# Fitting an antibody to an archaeal cupin

A tryptophan in a loop was the most distinctive residue of the binding site on this archaeal cupin type-2 domain-containing protein. Around it lay short strands, acidic loops and two prolines. The binder was an antibody Fv, and a script chose its mutations. Every structure and binding verdict here was computed, and none was checked by experiment.

Target: MRTDTEVYNVNDILEIMSKDGDWCCTFLQSRSMDAGVLRLKPGEDDPQSPHVNDEIYYIIKGDGFITIEGKDVPIKEGSVIFVPAKAKHKFHSNTKELIALYIFAGRDEDITS

Starting Fv: VH: EVQLLESGGGLVQPGGSLRLSCAASGFSFKFSSMSWVRQAPGKGLEWVSAIIGRGTITYYADSVKGRFTISRDNSKNTLYLQMNSLRAEDTAVYYCAKYNRYLSYWGQGTLVTVSS VL: DIQMTQSPSSLSASVGDRVTITCRASQSIDSSLNWYQQKPGKAPKLLIYAASNRKSGVPSRFSGSGSGTDFTLTISSLQPEDFATYYCQQYYNTYTLTFGQGTKVEIK

Predicted structure:
């Protein structure tokens, strides 16, 4: 029988992403939050689109920048980034593989919702 | 290897109903958003519907909203499209596809023909 | 809805030609645009994602560029196997997608 409690390991999620050929995996989708992992290769343009809810990123690996509403912010391993709802943002200029945990407050819904 | 196999297409009269299935394998279905995209004969691609990995949030094109229902059974790795109140303009090949900001894997499609 | 308009609707070109297909969005979509190739009788195949990322296994003659409202797919030297219809597709609102009407490329 499956339970409502779920435990994940980021390395297991990264392995799934590699096998599936995905740049990200949202592994948790609850009533009040979504959570996942993204991975960007050097030179890969960030596929993200704006989100309707506030979000936090935690940088697991790599460095580079995140542009938030046109302002570049440097990031590195251990950085925690708050991105307010609907703010345009893109990770970029990572010279190595960039891996981040992301958490959305609420669900990853259309900007127009 | 990723495989998506649509089934359930066929000939149906206007006002009728049809249920499409898409059997998925070779990827983590429960973590993947899925989409239906259709293509009328000789025409372009038209997005129909999407569903998130857990299955709790669904999205529809205006042209099908209220008539079509997307669903999934993660225990069976299967995506569904229930089509009700079918119209001639719903005649198309229906593709299921794995979606993650882009439609990375597509099935071969199943033909739905709505005709008197 | 965000409308996507492709130009041209069709074109004929010779092997070796540089081919340019454009796609215009009815509002800014930043870089939230993908390109697909579809050959007759086949399902579409992803070529370019996020405006400029070439999908693994796609030949280097394919490239994408643009942001905001205007986007371009370029085939630097057309090959016989590139005879197909090409579609752009926006995902700015993540789960509400629209496609351009398509551009048919015929080998002269």
């Amino acid at each position: 029988m499956r339970t409502d409690t779920e435990v994940y390991n980021v390395n297991d999620i990264l392995e799934i992403m590699s096998k599936d050929g995905d740049w990200c995996c949202t592994f948790l989708q609850s009533r009040s939050m979504d959570a996942g992992v993204l991975r960007l290769k050097p030179g890969e343009d960030d596929p993200q689109s704006p989100h309707v809810n506030d979000e936090i990123y935690y940088i697991i690996k790599g460095d580079g920048f995140i542009t938030i509403e046109g302002k570049d912010v440097p990031i590195k391993e251990g950085s925690v980034i708050f991105v307010p709802a609907k703010a345009k943002h893109k990770f970029h200029s990572n010279t190595k593989e960039l891996i981040a945990l992301y958490i959305f407050a609420g669900r990853d819904e259309d900007i127009t919702s | 290897e990723v495989q998506l196999l649509e089934s359930g297409g066929g000939l149906v009269q206007p006002g009728g109903s049809l249920r499409l299935s898409c059997a998925a394998s070779g990827f983590s279905f429960k973590f993947s958003s899925m989409s239906w995209v259709r293509q009328a004969p000789g025409k372009g691609l038209e997005w129909v519907s999407a569903i998130i990995g857990r299955g709790t949030i669904t999205y529809y094109a205006d042209s099908v909203k209220g008539r079509f229902t997307i669903s999934r059974d993660n225990s069976k790795n299967t995506l569904y499209l229930q089509m009700n109140s079918l119209r001639a303009e719903d005649t198309a090949v229906y593709y299921c596809a794995k979606y993650n900001r882009y439609l990375s894997y597509w099935g071969q499609g199943t033909l739905v023909t709505v005709s008197s | 809805d965000i409308q996507m308009t492709q130009s041209p609707s069709s074109l004929s070109a010779s092997v070796g030609d540089r081919v340019t297909i454009t796609c215009r969005a009815s509002q800014s979509i930043d870089s939230s645009l993908n390109w697909y190739q579809q050959k007759p009788g086949k399902a579409p195949k992803l070529l370019i994602y996020a405006a400029s990322n070439r999908k693994s296994g796609v030949p280097s003659r394919f490239s994408g560029s643009g942001s905001g409202t205007d986007f371009t797919l370029t085939i630097s030297s057309l090959q016989p196997e590139d005879f197909a219809t090409y579609y752009c597709q926006q995902y700015y609102n993540t789960y509400t997608l629209t496609f351009g009407q398509g551009t048919k490329v015929e080998i002269k």

The prefixes H: and L: mark the heavy and light chains, each numbered sequentially, and unprefixed residues belong to the target. Each mutant was made from, and compared with, the incumbent, the best design so far.

## H:Ile100, H:Tyr101 and L:Asn52

Given isoleucine in place of H:Asn100, tyrosine in place of H:Arg101 and asparagine in place of L:Ser52, predicted binding stayed about level. In CDR-H3, isoleucine traded a hydrogen bond to the Cys24 backbone for packing against Asp22. Tyrosine gave up a salt bridge to Asp108 but lay against both Trp23 and Cys24, so added packing may have offset the polar losses. L:Asn52 preserved the hydrogen bond from CDR-L2 to Asp45. The starting design remained the incumbent.

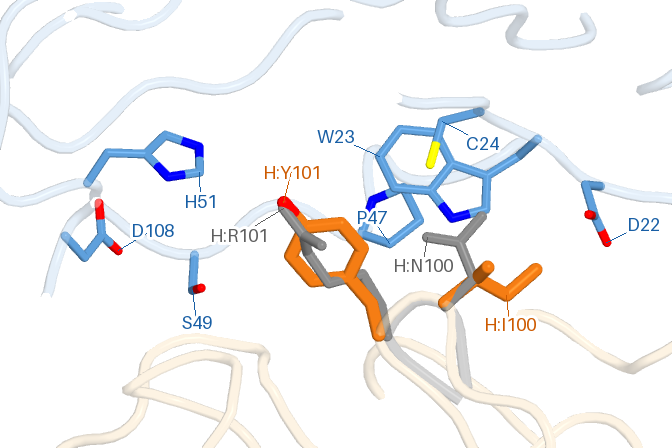
H:Ile100 and H:Tyr101 near Asp22, Trp23, Cys24 and Asp108, with old side chains gray, new ones orange and target residues blue. Throughout, dashed lines are the polar contacts of just the one model drawn; only those that persist from model to model count as bonds in the text.

## H:Asn98 and L:His95

With asparagine in place of H:Lys98 and histidine in place of L:Tyr95, affinity was expected to decrease sharply. The mutant could not be placed reliably on the target. In CDR-H3, lysine had formed a salt bridge with Asp22, which neutral asparagine cannot do. In CDR-L3, tyrosine had bonded to Asp110 through its backbone. Either change could have been responsible.

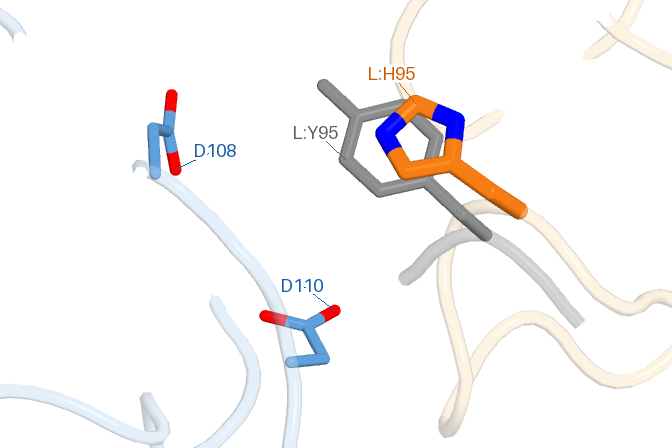
Histidine in place of L:Tyr95, near Asp108 and Asp110.

## H:Val59, H:Ser100 and L:Arg49

Versus the incumbent, a mutant with valine in place of H:Tyr59, serine in place of H:Asn100 and arginine in place of L:Tyr49 was predicted to bind far worse. No dependable binding mode emerged. The framework residue L:Tyr49 had hydrogen-bonded to Glu44 and rested on Pro47, a pairing well suited to an aromatic ring with a hydroxyl. H:Asn100 had bonded to the backbone of Cys24, while H:Tyr59 in CDR-H2 had only grazed Glu109 and Asp110.

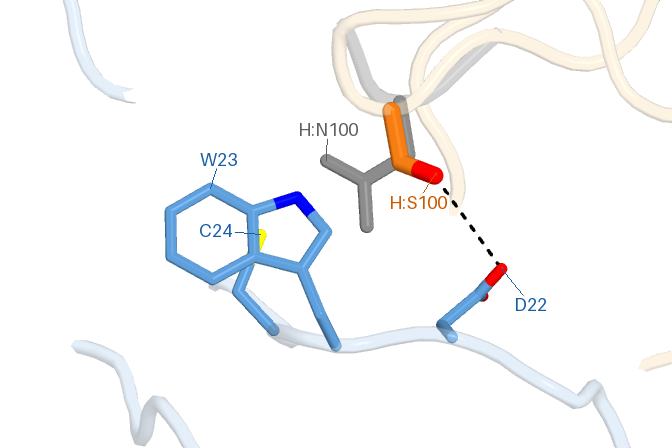
Serine in place of H:Asn100, beside Asp22, Trp23 and Cys24.

## H:Pro54, H:Asp59 and L:Lys93

Proline in place of H:Arg54, aspartate in place of H:Tyr59 and lysine in place of L:Asn93 rendered the modelled binder less sticky. Proline, which has no backbone NH, still touched Gln29 but lost the hydrogen bonds that had tied CDR-H2 to it. Aspartate found no lasting partner, and lysine in CDR-L3 left Asp110 to brush Ile111. Elsewhere, H:Asn100 lost its bond to Trp23, and L:Tyr91 and L:Thr94 released Ser49.

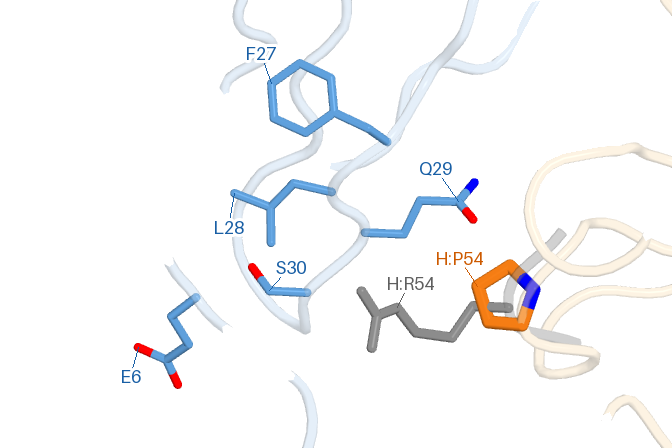
Proline in place of H:Arg54, near Phe27, Leu28 and Gln29.

## H:Leu59 and H:Ala100

Predicted binding dropped, given leucine in place of H:Tyr59 and alanine in place of H:Asn100. Alanine kept the backbone bond to Trp23 but not the bond to Cys24. Isoleucine had been tolerated without that bond, which suggested that lost bulk or the change at H:59 mattered more. Leucine made no stable contact, and the light chain again released Ser49.

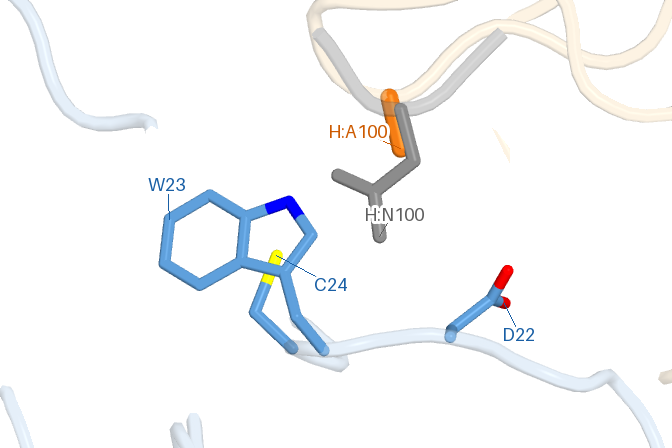
Alanine in place of H:Asn100, beside Asp22, Trp23 and Cys24.

## H:Lys54, H:Lys59 and L:Arg49

With lysine in place of both H:Arg54 and H:Tyr59, and arginine in place of L:Tyr49, affinity was expected to decrease. H:Lys54 held Gln29 but brought its positive charge close to Arg107. L:Arg49 gained a salt bridge to Glu44 and abandoned Pro47. H:Lys59 and nearby residues gathered around Ile111, while the H:Asn100 bond to Trp23 and the contacts with Ser49 disappeared. The new interactions apparently did not repay the losses.

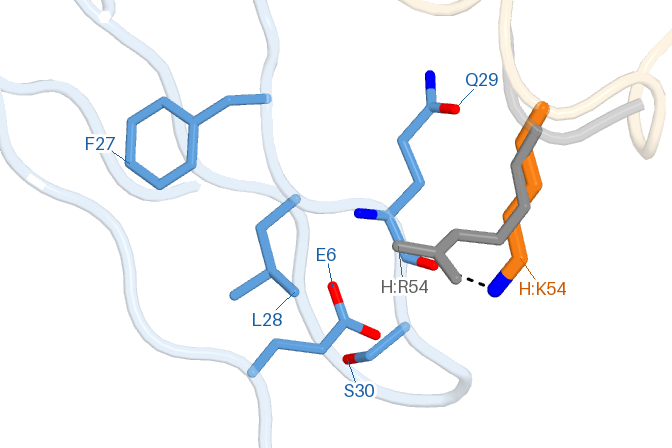
Lysine in place of H:Arg54, near Glu6, Phe27 and Gln29.

## H:Val52, H:Asn101 and L:Ser93

Versus the incumbent, a mutant with valine in place of H:Ile52, asparagine in place of H:Arg101 and serine in place of L:Asn93 was predicted to bind better. Asparagine stayed against Trp23 and exchanged the Asp108 salt bridge for a hydrogen bond to the Pro47 backbone, linking two target loops. Valine in CDR-H2 still packed against Gln29, whereas serine had no persistent contact. The new link was a plausible source of the gain, though it was never tested alone. All three mutations were carried forward.

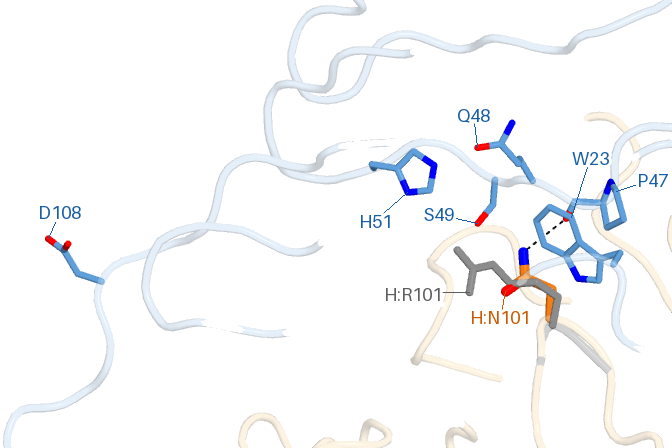
Asparagine in place of H:Arg101, among Trp23, Pro47 and Asp108.

## H:Thr28 and H:Asn54

Threonine in place of H:Ser28 and asparagine in place of H:Arg54 rendered the modelled binder stickier. Threonine in CDR-H1 kept the backbone bond to Asp20 but lost the side-chain one. In the incumbent, arginine had reached Glu6, Tyr8 and Phe27 as well as Gln29, whereas the shorter asparagine engaged only Gln29. H:Thr56 and H:Ile57 now met Arg107, perhaps more easily without a positive charge nearby. This mutant became the incumbent.

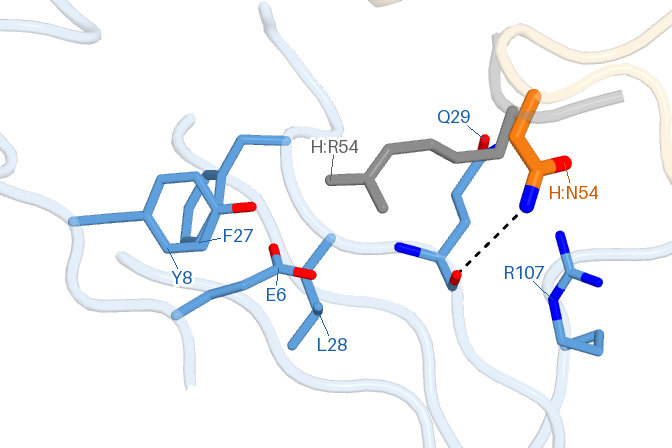
Asparagine in place of H:Arg54, with Glu6, Tyr8, Gln29 and Arg107.

## H:Pro57 and L:Ile96

Given proline in place of H:Ile57 and isoleucine in place of L:Thr96, predicted binding stayed about level. Proline in CDR-H2 kept contact with Glu109 but not Arg107, which H:Asn54 and the H:Thr56 backbone engaged instead. Isoleucine in CDR-L3 kept the backbone bond to Asp110 and replaced the hydroxyl's bond with packing. The exchanges seemed to balance, and the incumbent stood.

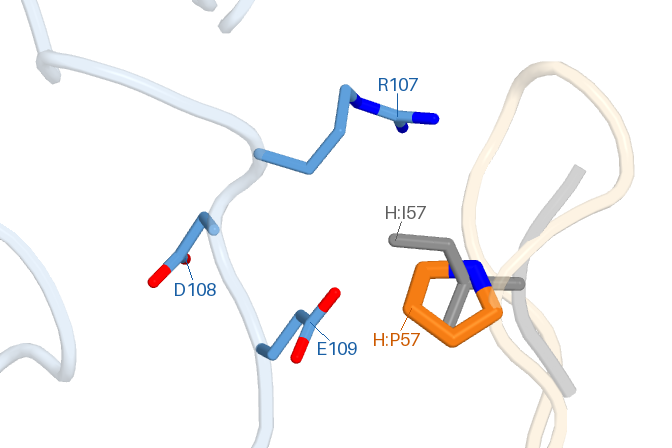
Proline in place of H:Ile57, beside Arg107, Asp108 and Glu109.

## H:Ser54 and H:Ser102

With serine in place of both H:Asn54 and H:Tyr102, affinity was expected to decrease. H:Ser54 still hydrogen-bonded to Gln29, although H:Ile57 slipped off Glu109. In CDR-H3, H:Ser102 lost the tyrosine's contact with Trp23. A broad indole ring offers much surface for packing, so uncovering it was the likelier cost.

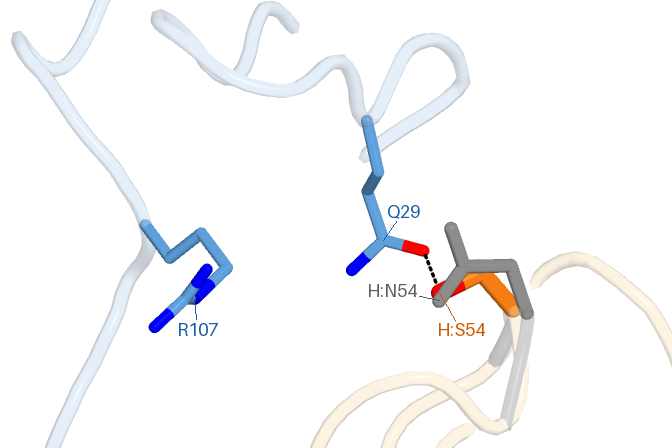
Serine in place of H:Asn54, near Gln29 and Arg107.

## H:Ser31, L:Lys32 and L:Gln49

Versus the incumbent, a mutant with serine in place of H:Phe31, lysine in place of L:Ser32 and glutamine in place of L:Tyr49 was predicted to bind far worse. Its position on the target was uncertain. The phenylalanine in CDR-H1 had covered a hydrophobic patch of Ile16, Cys25 and Phe27, which small, polar serine would suit poorly. The ring against Pro47 was also gone, and a long lysine occupied a CDR-L1 position that had only skirted Gln48 and Ser49.

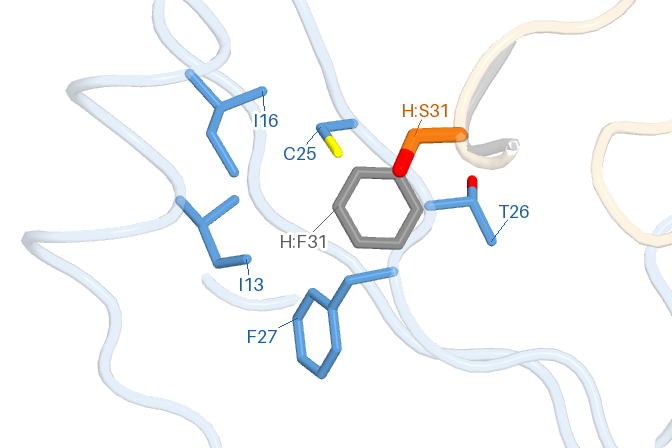
Serine in place of H:Phe31, laid onto the earlier design's pose near Ile16, Cys25 and Phe27.

## H:Trp59 and L:Arg92

Tryptophan in place of H:Tyr59 and arginine in place of L:Tyr92 rendered the modelled binder less sticky. H:Tyr59 had by now settled against Asp110, and tryptophan also packed and hydrogen-bonded there, though no longer to the backbone. In CDR-L3, arginine gave up packing on Pro50 and approached Lys88. Losing a ring against proline while bringing like charges together was the more evident liability.

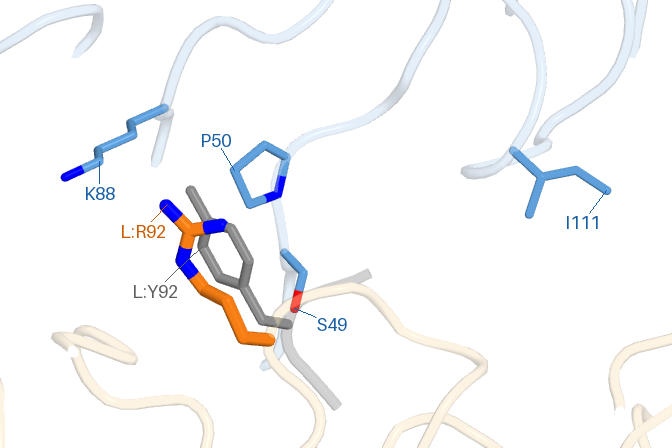
Arginine in place of L:Tyr92, near Pro50 and Lys88.

## H:Tyr101 and H:Arg105

Predicted binding stayed about level, given tyrosine in place of H:Asn101 and arginine in place of H:Tyr105. The new ring lost the hydrogen bond to Pro47 but spread across Trp23, Cys24, Pro47 and Gln48, so packing seemed an adequate substitute. H:Tyr105, at the end of CDR-H3, had scarcely reached Asp20, and arginine found no partner. Neither mutation was kept.

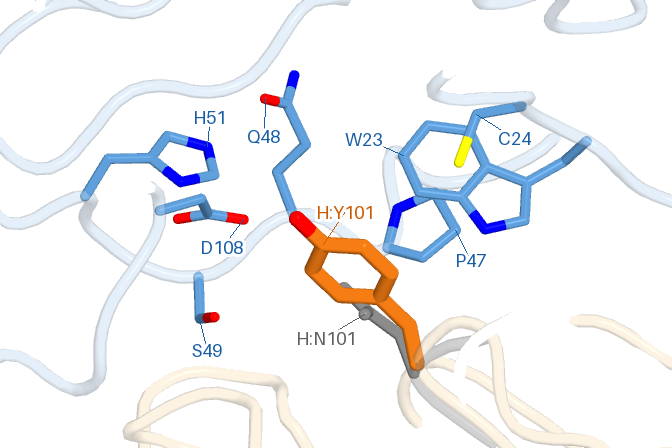
Tyrosine in place of H:Asn101, among Trp23, Cys24, Pro47 and Gln48.

## H:Thr57 and H:Gly101

With threonine in place of H:Ile57 and glycine in place of H:Asn101, affinity was expected to decrease. Threonine only brushed Arg107, where isoleucine had packed against both Arg107 and Glu109. Glycine lost Trp23 and Pro47. Arginine, asparagine and tyrosine had all touched Trp23 from H:101, suggesting that this position needed a side chain.

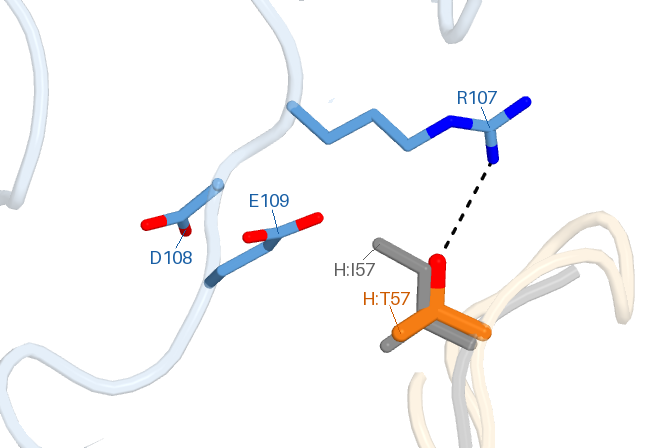
Threonine in place of H:Ile57, beside Arg107, Asp108 and Glu109.

## L:Lys30 and L:Thr93

Versus the incumbent, a mutant with lysine in place of L:Asp30 and threonine in place of L:Ser93 was predicted to bind far worse. No trustworthy arrangement of the complex was found. The aspartate in CDR-L1 had formed a salt bridge with Lys88, so reversing its charge probably turned attraction into repulsion. The change at L:93, which by now lay against Asp110, was chemically much milder.

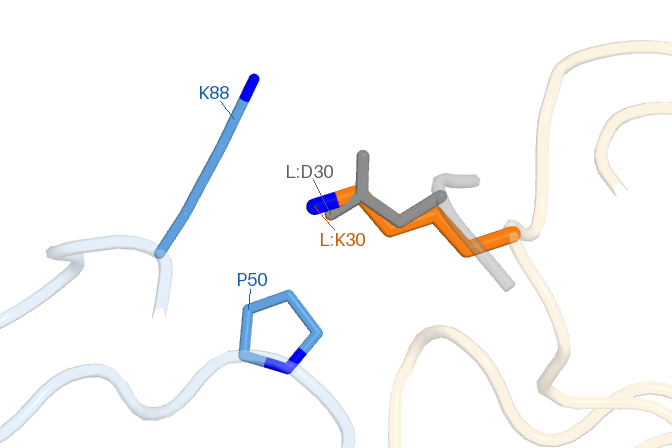
Lysine in place of L:Asp30, near Pro50 and Lys88.

## H:His59, H:Phe102 and L:Asn95

Histidine in place of H:Tyr59, phenylalanine in place of H:Tyr102 and asparagine in place of L:Tyr95 rendered the modelled binder less sticky. Phenylalanine still packed against Trp23. Histidine, however, shifted from Asp110 to Glu109 and Ile111, and asparagine lost both its packing and its backbone bond at Asp110. L:Thr94 moved onto Asp110 but released Ser49. A looser hold on this acidic loop probably contributed.

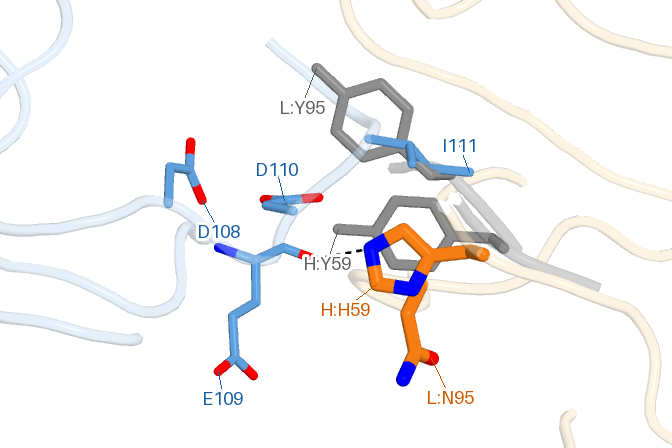
Histidine in place of H:Tyr59 and asparagine in place of L:Tyr95, around Glu109, Asp110 and Ile111.

## L:Ser50 and L:Ser94

Given serine in place of both L:Ala50 and L:Thr94, predicted binding dropped. In CDR-L2, L:Ser50 stayed against Pro47 and added a hydrogen bond to the Asp46 backbone. In CDR-L3, L:Ser94 kept a hydroxyl yet lost the bond to Ser49, perhaps because threonine's methyl group had helped orient it. Extra polar contacts did not guarantee a gain.

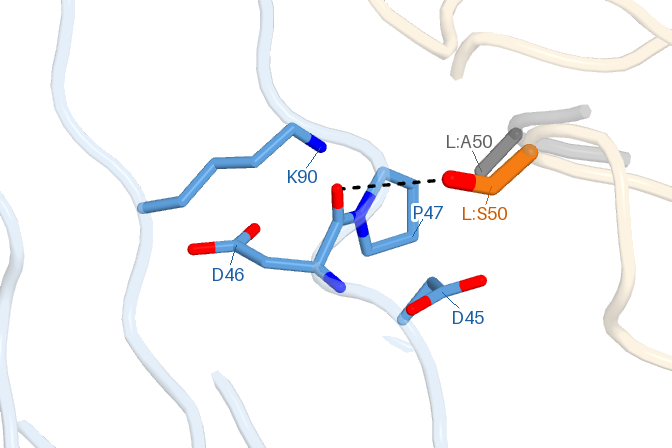
Serine in place of L:Ala50, near Asp45, Asp46, Pro47 and Lys90.

## H:Arg54, L:Asn93 and L:Pro95

With arginine in place of H:Asn54, asparagine in place of L:Ser93 and proline in place of L:Tyr95, affinity was expected to decrease. The first two restored starting residues, and arginine regained Glu6, Tyr8 and Phe27. However, both light-chain positions lost Asp110, and L:Thr94 again released Ser49. Proline lacks both an aromatic ring and a backbone NH, and it may have disturbed CDR-L3.

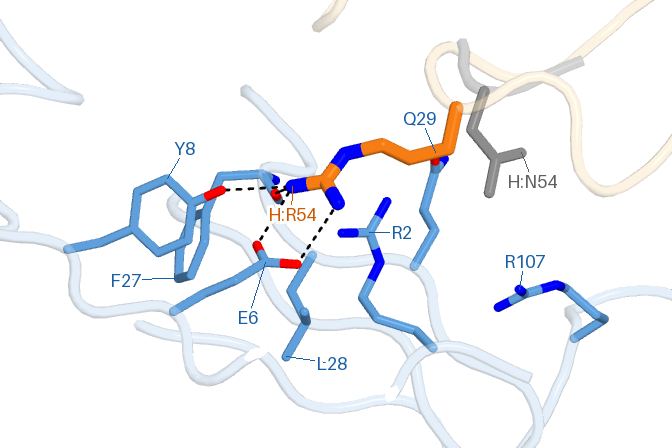
Arginine in place of H:Asn54, with Glu6, Tyr8, Phe27 and Gln29.

## The resulting design

The best design carried H:Thr28, H:Val52, H:Asn54, H:Asn101 and L:Ser93. Its interface was modelled with confidence, and it was predicted to bind far better than the starting Fv.

Final Fv: VH: EVQLLESGGGLVQPGGSLRLSCAASGFTFKFSSMSWVRQAPGKGLEWVSAIVGNGTITYYADSVKGRFTISRDNSKNTLYLQMNSLRAEDTAVYYCAKYNNYLSYWGQGTLVTVSS VL: DIQMTQSPSSLSASVGDRVTITCRASQSIDSSLNWYQQKPGKAPKLLIYAASNRKSGVPSRFSGSGSGTDFTLTISSLQPEDFATYYCQQYYSTYTLTFGQGTKVEIK

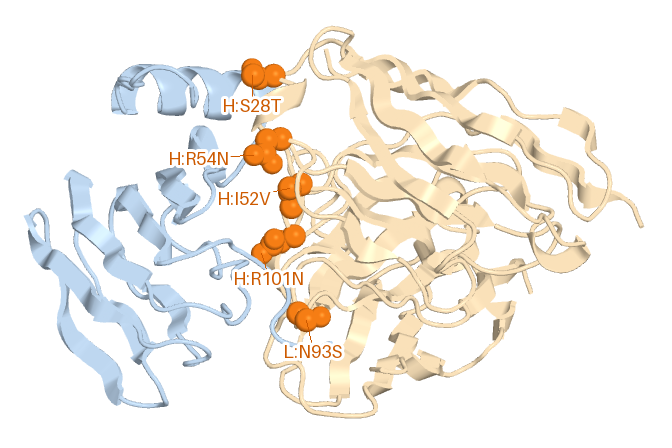
The whole final complex, with the target pale blue, the binder pale orange and side chains that differ from the start as orange spheres.

## What the target wanted

Because the mutations came in groups, these preferences were inferences. Around Trp23, the predictions favored asparagine or isoleucine at H:100, asparagine or tyrosine at H:101, and an aromatic ring at H:102. They also favored rings on the other nonpolar surfaces: H:Phe31 on Ile16, Cys25 and Phe27, L:Tyr49 on Pro47, and L:Tyr92 on Pro50.

The favored polar contacts included H:Lys98 with Asp22, L:Asp30 with Lys88, neutral H:Asn54 with Gln29, and L:Thr94 with Ser49. H:Tyr59 and L:Tyr95 held Asp110, and every mutant that replaced either was predicted to bind worse.

The predictions argued against positive charge near Lys88 or Arg107, against shrinking the side chains around Trp23, and against trading aromatic packing for a new polar contact.